The target was the transcriptional regulatory protein YycF from Paracoccus: MLDILMIEDEPNIAEAVRFILSREGWQVALHGDGLGGIEAIRGAKPRLVILDVMLPHRSGTEILAELRGDHDPSLAATPVLMLTARGQAGLEMPQADAVLAKPFANNDLRAMVRRMLV

The starting binder was a nanobody, numbered sequentially along its chain: QVQLQESGGGLVQPGGSLRLSCAASGRTSSSYIMGWFRQAPGKGREFVASILWSLGVADYTDSVKGRFTISRDNAKNTMYLQMNNLKPEDTATYYCAREDFLRGGNLNLNADHWGQGTQVTVSS

Here is the predicted structure of the unmutated complex.
């Protein structure tokens, strides 16, 4: 079972997050576009999704809404950490389990993910 | 094929500084992670610091954060560990390690390549 699926179109951010989180022994997969994001979640059935708000073709908030509406209740309940731009933290993410603003410290990311994977 | 050679260990007083080097040789064709582990007498090998070579992103174990700095010189294919404000508990054999980024996203005890180790002794 995959621990973490990250949906992020900026490859440097995706690589850095995988580097940071892999130190904990978590298996991290990357999906680089909003297109196909919900299909990647359905196929991998990760324990946690890290989801950037700003994605090409389909926004993170659109993917989250589709996930929460899935007919499979366990999939619809998948923990989601939203990554936001500076100044947008805390704004109208009622369907997300947590929000983390970019930029973030390594330890803050690990601590949040650890709490969400409990 | 990849060979790692540590240098820069030695004996130092508490509060002192040392700089470790790890020179990599042999062919490399992919993105990789390099880092440092250490092993004190009677203890297991533990993670100290790592660096994602492509981006220069660093990570540290909590006990060395703020005192140790990992860095790289891409032209020399060499990684460094600057160790400041050394304490007796930093006494250990320090090992350089390397992992292909595609195989794993960071370093662990199953890393592909290891150096022979360099001794750091901080006198109490």
């Amino acid at each position: 079972m995959l621990d973490i699926l990250m949906i992020e179109d900026e490859p440097n951010i995706a690589e850095a997050v995988r580097f940071i989180l892999s130190r904990e022994g978590w298996q991290v997969a990357l999906h680089g576009d909003g297109l196909g994001g919900i299909e990647a979640i359905r196929g991998a059935k990760p324990r946690l999704v890290i989801l950037d708000v700003m994605l090409p073709h389909r926004s993170g908030t659109e993917i989250l809404a589709e996930l929460r509406g899935d007919h499979d209740p366990s999939l619809a309940a998948t923990p989601v950490l939203m990554l936001t731009a500076r100044g947008q933290a805390g704004l109208e993410m009622p369907q997300a389990d947590a929000v983390l603003a970019k930029p973030f410290a390594n330890n803050d990311l690990r601590a949040m993910v650890r709490r969400m994977l409990v | 094929q990849v060979q790692l050679q540590e240098s820069g260990g030695g004996l130092v007083q508490p509060g002192g500084s040392l700089r470790l080097s790890c020179a990599a040789s042999g062919r490399t064709s992919s993105s990789y992670i390099m880092g440092w582990f250490r092993q004190a007498p009677g203890k297991g090998r533990e993670f100290v610091a790592s660096i994602l070579w492509s981006l220069g992103v660093a990570d540290y174990t909590d006990s060395v954060k703020g005192r140790f700095t990992i860095s790289r010189d891409n032209a020399k294919n060499t990684m460094y560990l600057q160790m400041n404000n050394l304490k007796p508990e930093d006494t250990a054999t320090y090992y350089c390690a390397r992992e292909d980024f595609l195989r794993g996203g960071n370093l662990n005890l199953n890393a592909d390549h290891w150096g022979q180790g360099t001794q750091v002794t901080v006198s109490s």

All structures and binding effects described here were predicted by computation, not measured.

In the first step, mutating binder valine 57 to tyrosine and glycine 105 to tyrosine sharply lowered predicted binding. Val57 in CDR2 had rested against target Phe19, while Gly105 in CDR3 had grazed target Arg18, Phe19 and Ser22. The variant could not be placed reliably on the target. The rings may have been too bulky, but neither could be blamed individually. The starting design remained the current lead.

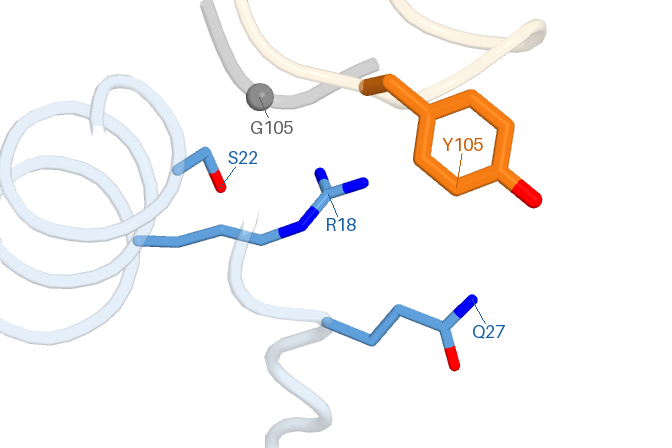
Glycine 105 (gray) to tyrosine (orange), overlaid on the earlier pose, with target Arg18, Ser22 and Gln27 (blue). Here and below, any dashes link polar atoms that lie close in one sampled model; the text follows the consensus of the predictions, so the two can differ.

Changing isoleucine 33 to glutamine and isoleucine 51 to phenylalanine seemed to hurt modelled binding badly. Ile33 in CDR1 had lain against target Phe19, which Ile51 in CDR2 only brushed. No dependable complex emerged. A polar amide may have been a poor partner for the aromatic ring, although this step did not separate the mutations.

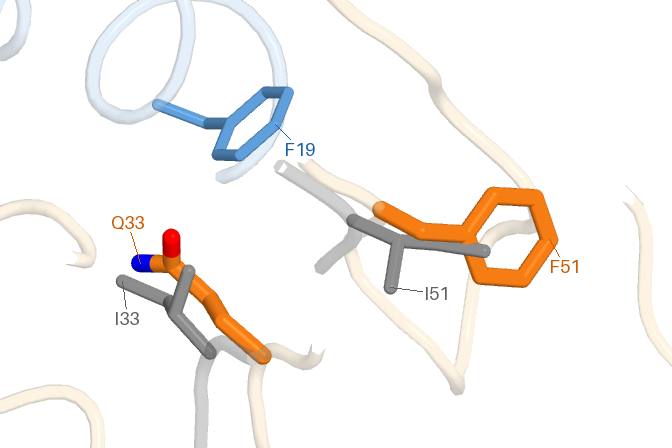
Isoleucine 33 to glutamine and isoleucine 51 to phenylalanine, with target Phe19.

Checked in silico, alanine 58 to tryptophan with aspartate 59 to tyrosine looked like a major downgrade. Both CDR2 residues had hydrogen-bonded to target Asn106, Ala58 through its backbone. Asp59 had also contacted target Phe19 and formed salt bridges with Arg23 and Arg110. The variant's placement was uncertain, plausibly because of the lost charge, the added bulk or both.

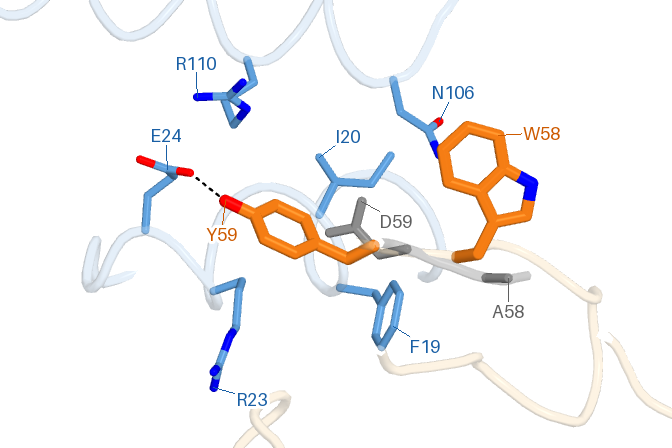
Alanine 58 to tryptophan and aspartate 59 to tyrosine, with target Phe19, Arg23, Asn106 and Arg110.

Following mutation of aspartate 59 to asparagine alone, predicted binding was greatly reduced, and no reliable binding mode was found. Asparagine preserves the size of aspartate and can still form hydrogen bonds, but it is neutral. This suggested that target Arg23 and Arg110 needed a negatively charged partner.

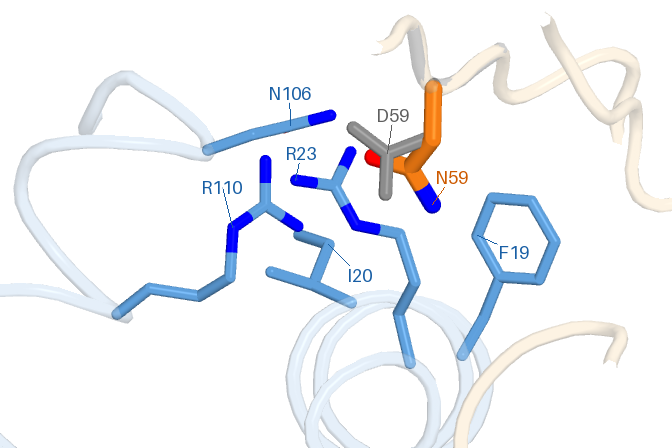
Aspartate 59 to asparagine, overlaid on the earlier pose, with target Arg23, Asn106 and Arg110.

In the next step, binder asparagine 106 to glycine raised predicted binding. This CDR3 asparagine had hydrogen-bonded to the backbone of target Phe19 and pressed against Phe19, Ser22 and Arg23, whereas glycine only skimmed Ser22. Elsewhere, target Glu15 gained a hydrogen bond from binder Ser54 and packing from Leu55. Removing the side chain may have let the nanobody settle more favorably. This variant became the current lead.

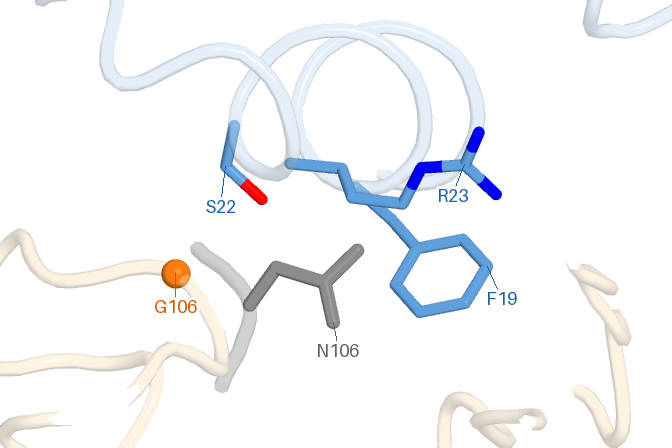
Binder asparagine 106 to glycine, with target Phe19, Ser22 and Arg23.

The leucine 52 to isoleucine change seemed to hurt computed binding severely. Leu52 in CDR2 had fitted against target Glu15 and Phe19, and its isomer yielded no trustworthy complex. Because both residues are hydrophobic, the likely difficulty was shape, as isoleucine branches closer to the backbone.

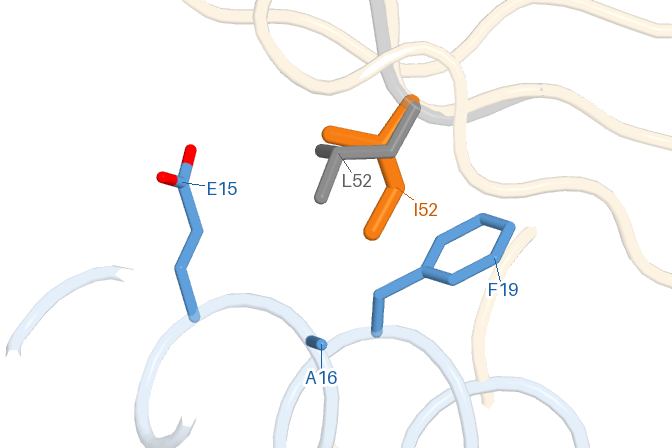
Leucine 52 to isoleucine, overlaid on the earlier pose, with target Glu15, Ala16 and Phe19.

Tested computationally, serine 50 to arginine with glycine 106 to serine looked like a large downgrade. Ser50 in CDR2 had touched target Phe19. Arginine kept that contact, hydrogen-bonded to the Phe19 backbone and reached target Arg23, while Ser106 settled against target Ser22. However, binder Ala58 and Asp59 lost their hydrogen bonds to target Asn106, as did binder Asp62 to target Asn107, and binder Lys65 approached the like-charged target Arg110. A long cation beside Arg23 may have shifted the interface, though its effect was not isolated.

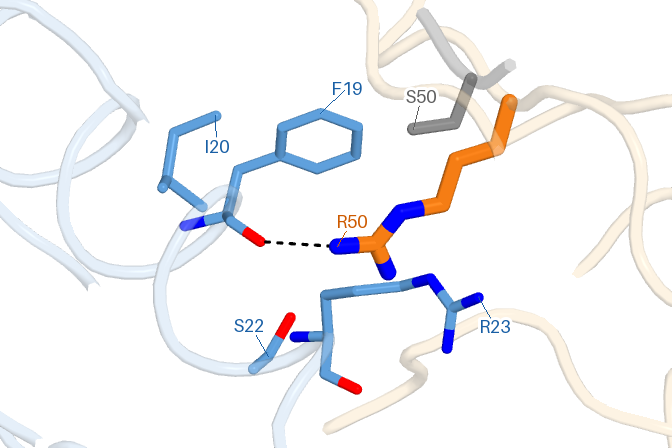
Serine 50 to arginine, with target Phe19, Ser22 and Arg23.

Following mutation of isoleucine 33 to valine, predicted binding was essentially unaltered. Valine still lay against target Phe19, suggesting that a slightly shorter hydrophobic side chain sufficed in this part of CDR1. The current lead retained Ile33.

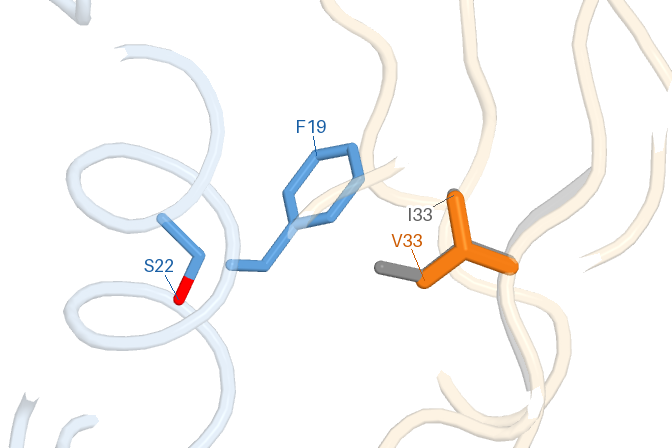
Isoleucine 33 to valine, with target Phe19 and Ser22.

On its own, isoleucine 51 to phenylalanine greatly lowered modelled binding. Both residues made only glancing contact with target Phe19, so the contacts did not explain the loss. The result also cautioned against blaming glutamine 33 for the earlier paired step.

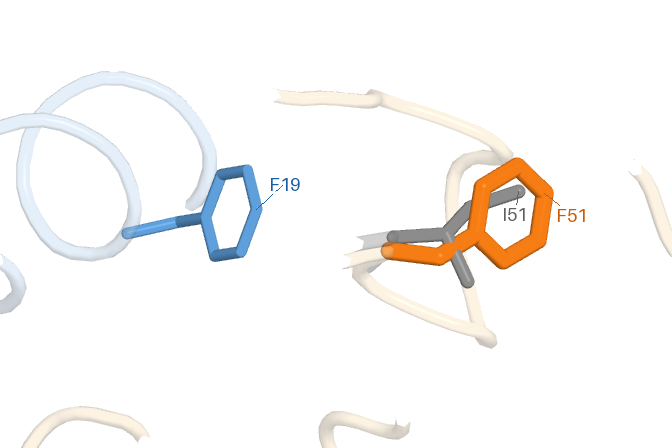
Isoleucine 51 to phenylalanine, with target Phe19.

The leucine 55 to methionine change seemed to hurt predicted binding. Leu55 in CDR2 had covered target Asn12 and Glu15, whereas methionine kept Asn12 but exchanged Glu15 for Ala16. Leucine's shape perhaps suited this helical surface better than a more flexible, unbranched chain.

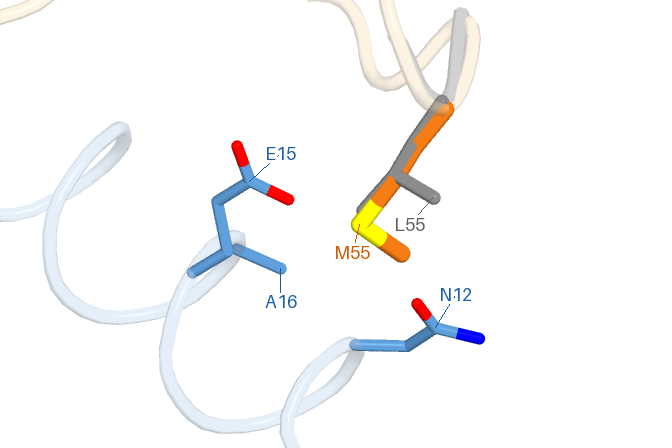
Leucine 55 to methionine, with target Asn12, Glu15 and Ala16.

Checked in silico, leucine 55 to isoleucine with aspartate 59 to asparagine looked like a severe downgrade. Leu55 had contacted target Asn12 and Glu15, and Asp59 had paired with target Arg23 and Arg110, but the variant had no convincing placement. Asparagine 59 had already been damaging alone, so little could be inferred about isoleucine 55.

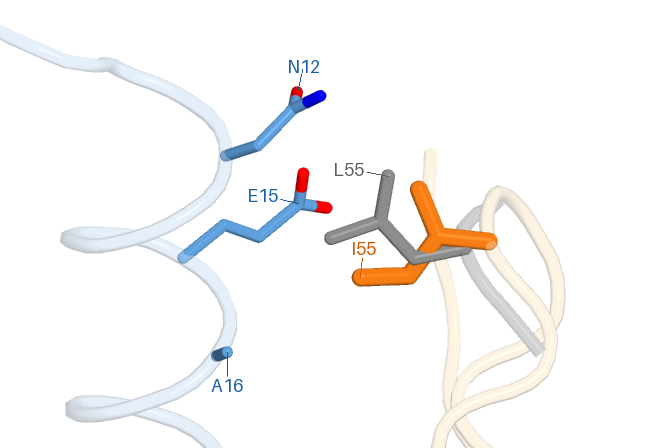
Leucine 55 to isoleucine, overlaid on the earlier pose, with target Asn12, Glu15 and Ala16.

Following mutation of arginine 103 to asparagine, predicted binding was enhanced. Arg103 in CDR3 had made no consistent contact with the target. Asn103 lightly touched target Arg18, and the backbone of binder Phe101 regained a hydrogen bond to Arg18 seen in the starting design. Removing a positive charge may have eased the loop's approach to that arginine. The mutation joined Gly106 in the current lead.

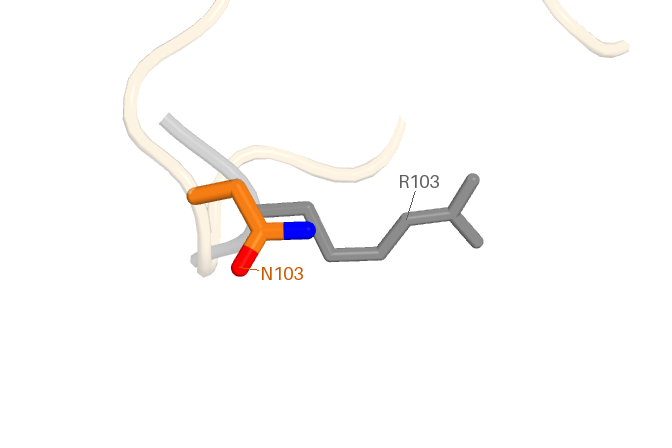
Arginine 103 to asparagine, with no target residue near enough to be drawn.

Next, valine 57 to threonine sharply lowered expected binding. Val57 had leaned on target Phe19, and the variant could not be positioned with confidence. Threonine has nearly the same shape but replaces a methyl group with a hydroxyl. Together with the earlier tyrosine variant, this was consistent with a need for a compact, nonpolar residue.

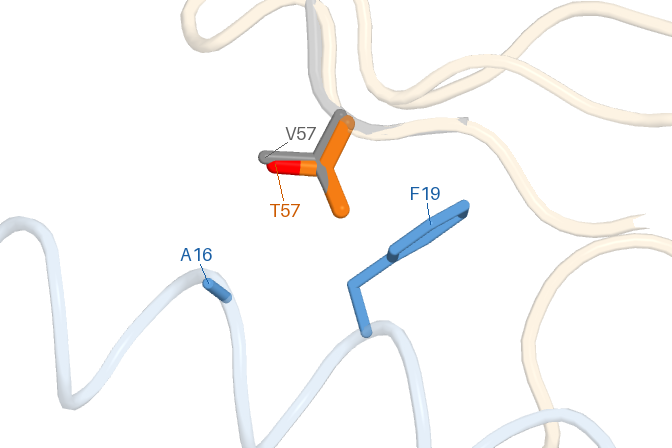
Valine 57 to threonine, overlaid on the earlier pose, with target Ala16 and Phe19.

Changing leucine 102 to glutamate and glycine 105 to aspartate seemed to help predicted binding. In CDR3, Glu102 only brushed target Arg18, as leucine had, while Asp105 replaced a marginal contact with target Ser22 by a hydrogen bond to Gln27 in a target loop. Binder Ser31 also gained a hydrogen bond to target Glu15. Negative charge near Arg18 may have contributed, but neither mutation was tested alone. Both were carried into the current lead.

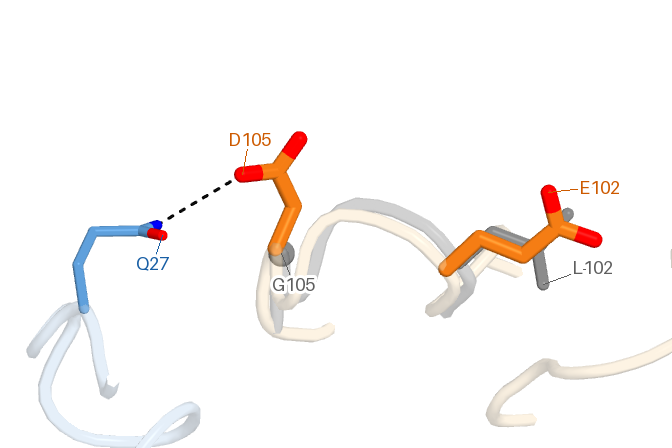
Leucine 102 to glutamate and glycine 105 to aspartate, with target Gln27.

Assessed computationally, serine 50 to alanine with phenylalanine 101 to tyrosine looked like a major downgrade. Ala50 preserved the contact with target Phe19. Phe101 in CDR3 had spanned target Glu15, Arg18, Phe19 and Ser22, but tyrosine engaged only Phe19, hydrogen-bonding to its backbone. Binder Asp59 lost its packing against target Arg23, although Ser54 gained a hydrogen bond to target Glu15. The added hydroxyl may have redirected the ring, but a role for alanine could not be excluded.

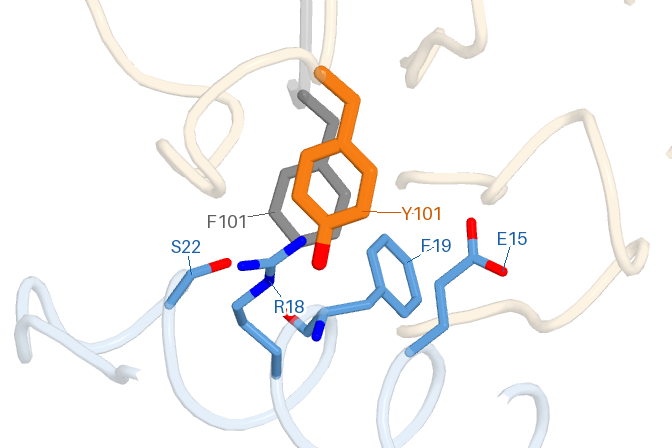
Phenylalanine 101 to tyrosine, with target Glu15, Arg18, Phe19 and Ser22.

Following mutation of alanine 58 to arginine and phenylalanine 101 to isoleucine, modelled binding was reduced. Arg58 retained the backbone hydrogen bond to target Asn106, whereas Ile101 made no lasting contact. Target Glu15 exchanged its hydrogen bond with binder Ser31 for one with Ser54. Loss of the broad aromatic contact was the likelier cause, though the mutations were not separated.

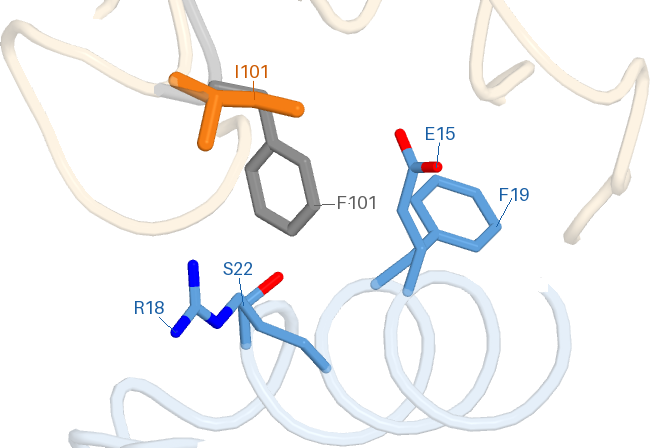
Phenylalanine 101 to isoleucine, with target Glu15, Arg18, Phe19 and Ser22.

The best design overall carried Glu102, Asn103, Asp105 and Gly106, all in CDR3, and was predicted to bind far better than the starting nanobody, with a confidently modelled interface.

Its sequence was: QVQLQESGGGLVQPGGSLRLSCAASGRTSSSYIMGWFRQAPGKGREFVASILWSLGVADYTDSVKGRFTISRDNAKNTMYLQMNNLKPEDTATYYCAREDFENGDGLNLNADHWGQGTQVTVSS

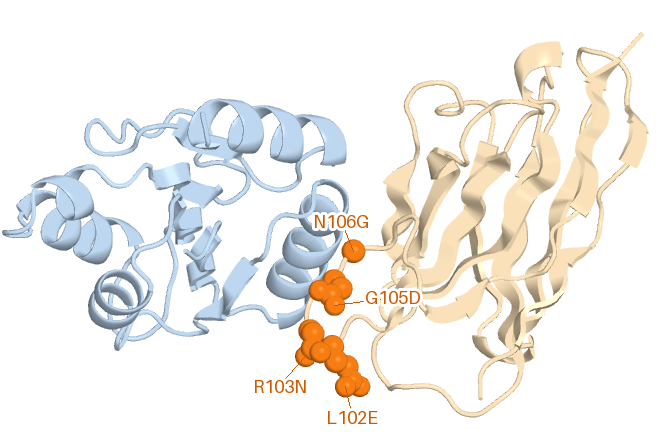
The final complex, with the target in pale blue, the binder in pale orange and the mutated side chains as orange spheres.

Overall, the predictions favored a close-fitting, largely nonpolar surface around target Phe19, formed by binder Ile33, Ser50, Leu52, Val57 and Phe101, with Leu55 covering target Asn12 and Glu15. Position 33 accepted isoleucine or valine, leucine was preferred at 52 and 55, and phenylalanine gave the broadest contact at 101. Beside this patch, the models favored a negative charge at 59 for target Arg23 and Arg110, supported by binder Phe47 and the Tyr60 backbone at Arg23, and by hydrogen bonds from Ala58 and Asp62 to target Asn106 and Asn107.

In CDR3, the predictions favored glycine at 106, neutral asparagine over arginine at 103, and the acidic pair at 102 and 105. They argued against neutralizing Asp59, adding polarity at 57, altering the branching at 52 or placing phenylalanine at 51. Less certainly, because the evidence came from paired mutations, they also disfavored arginine at 50, bulky residues at 57 to 59 and replacement of Phe101.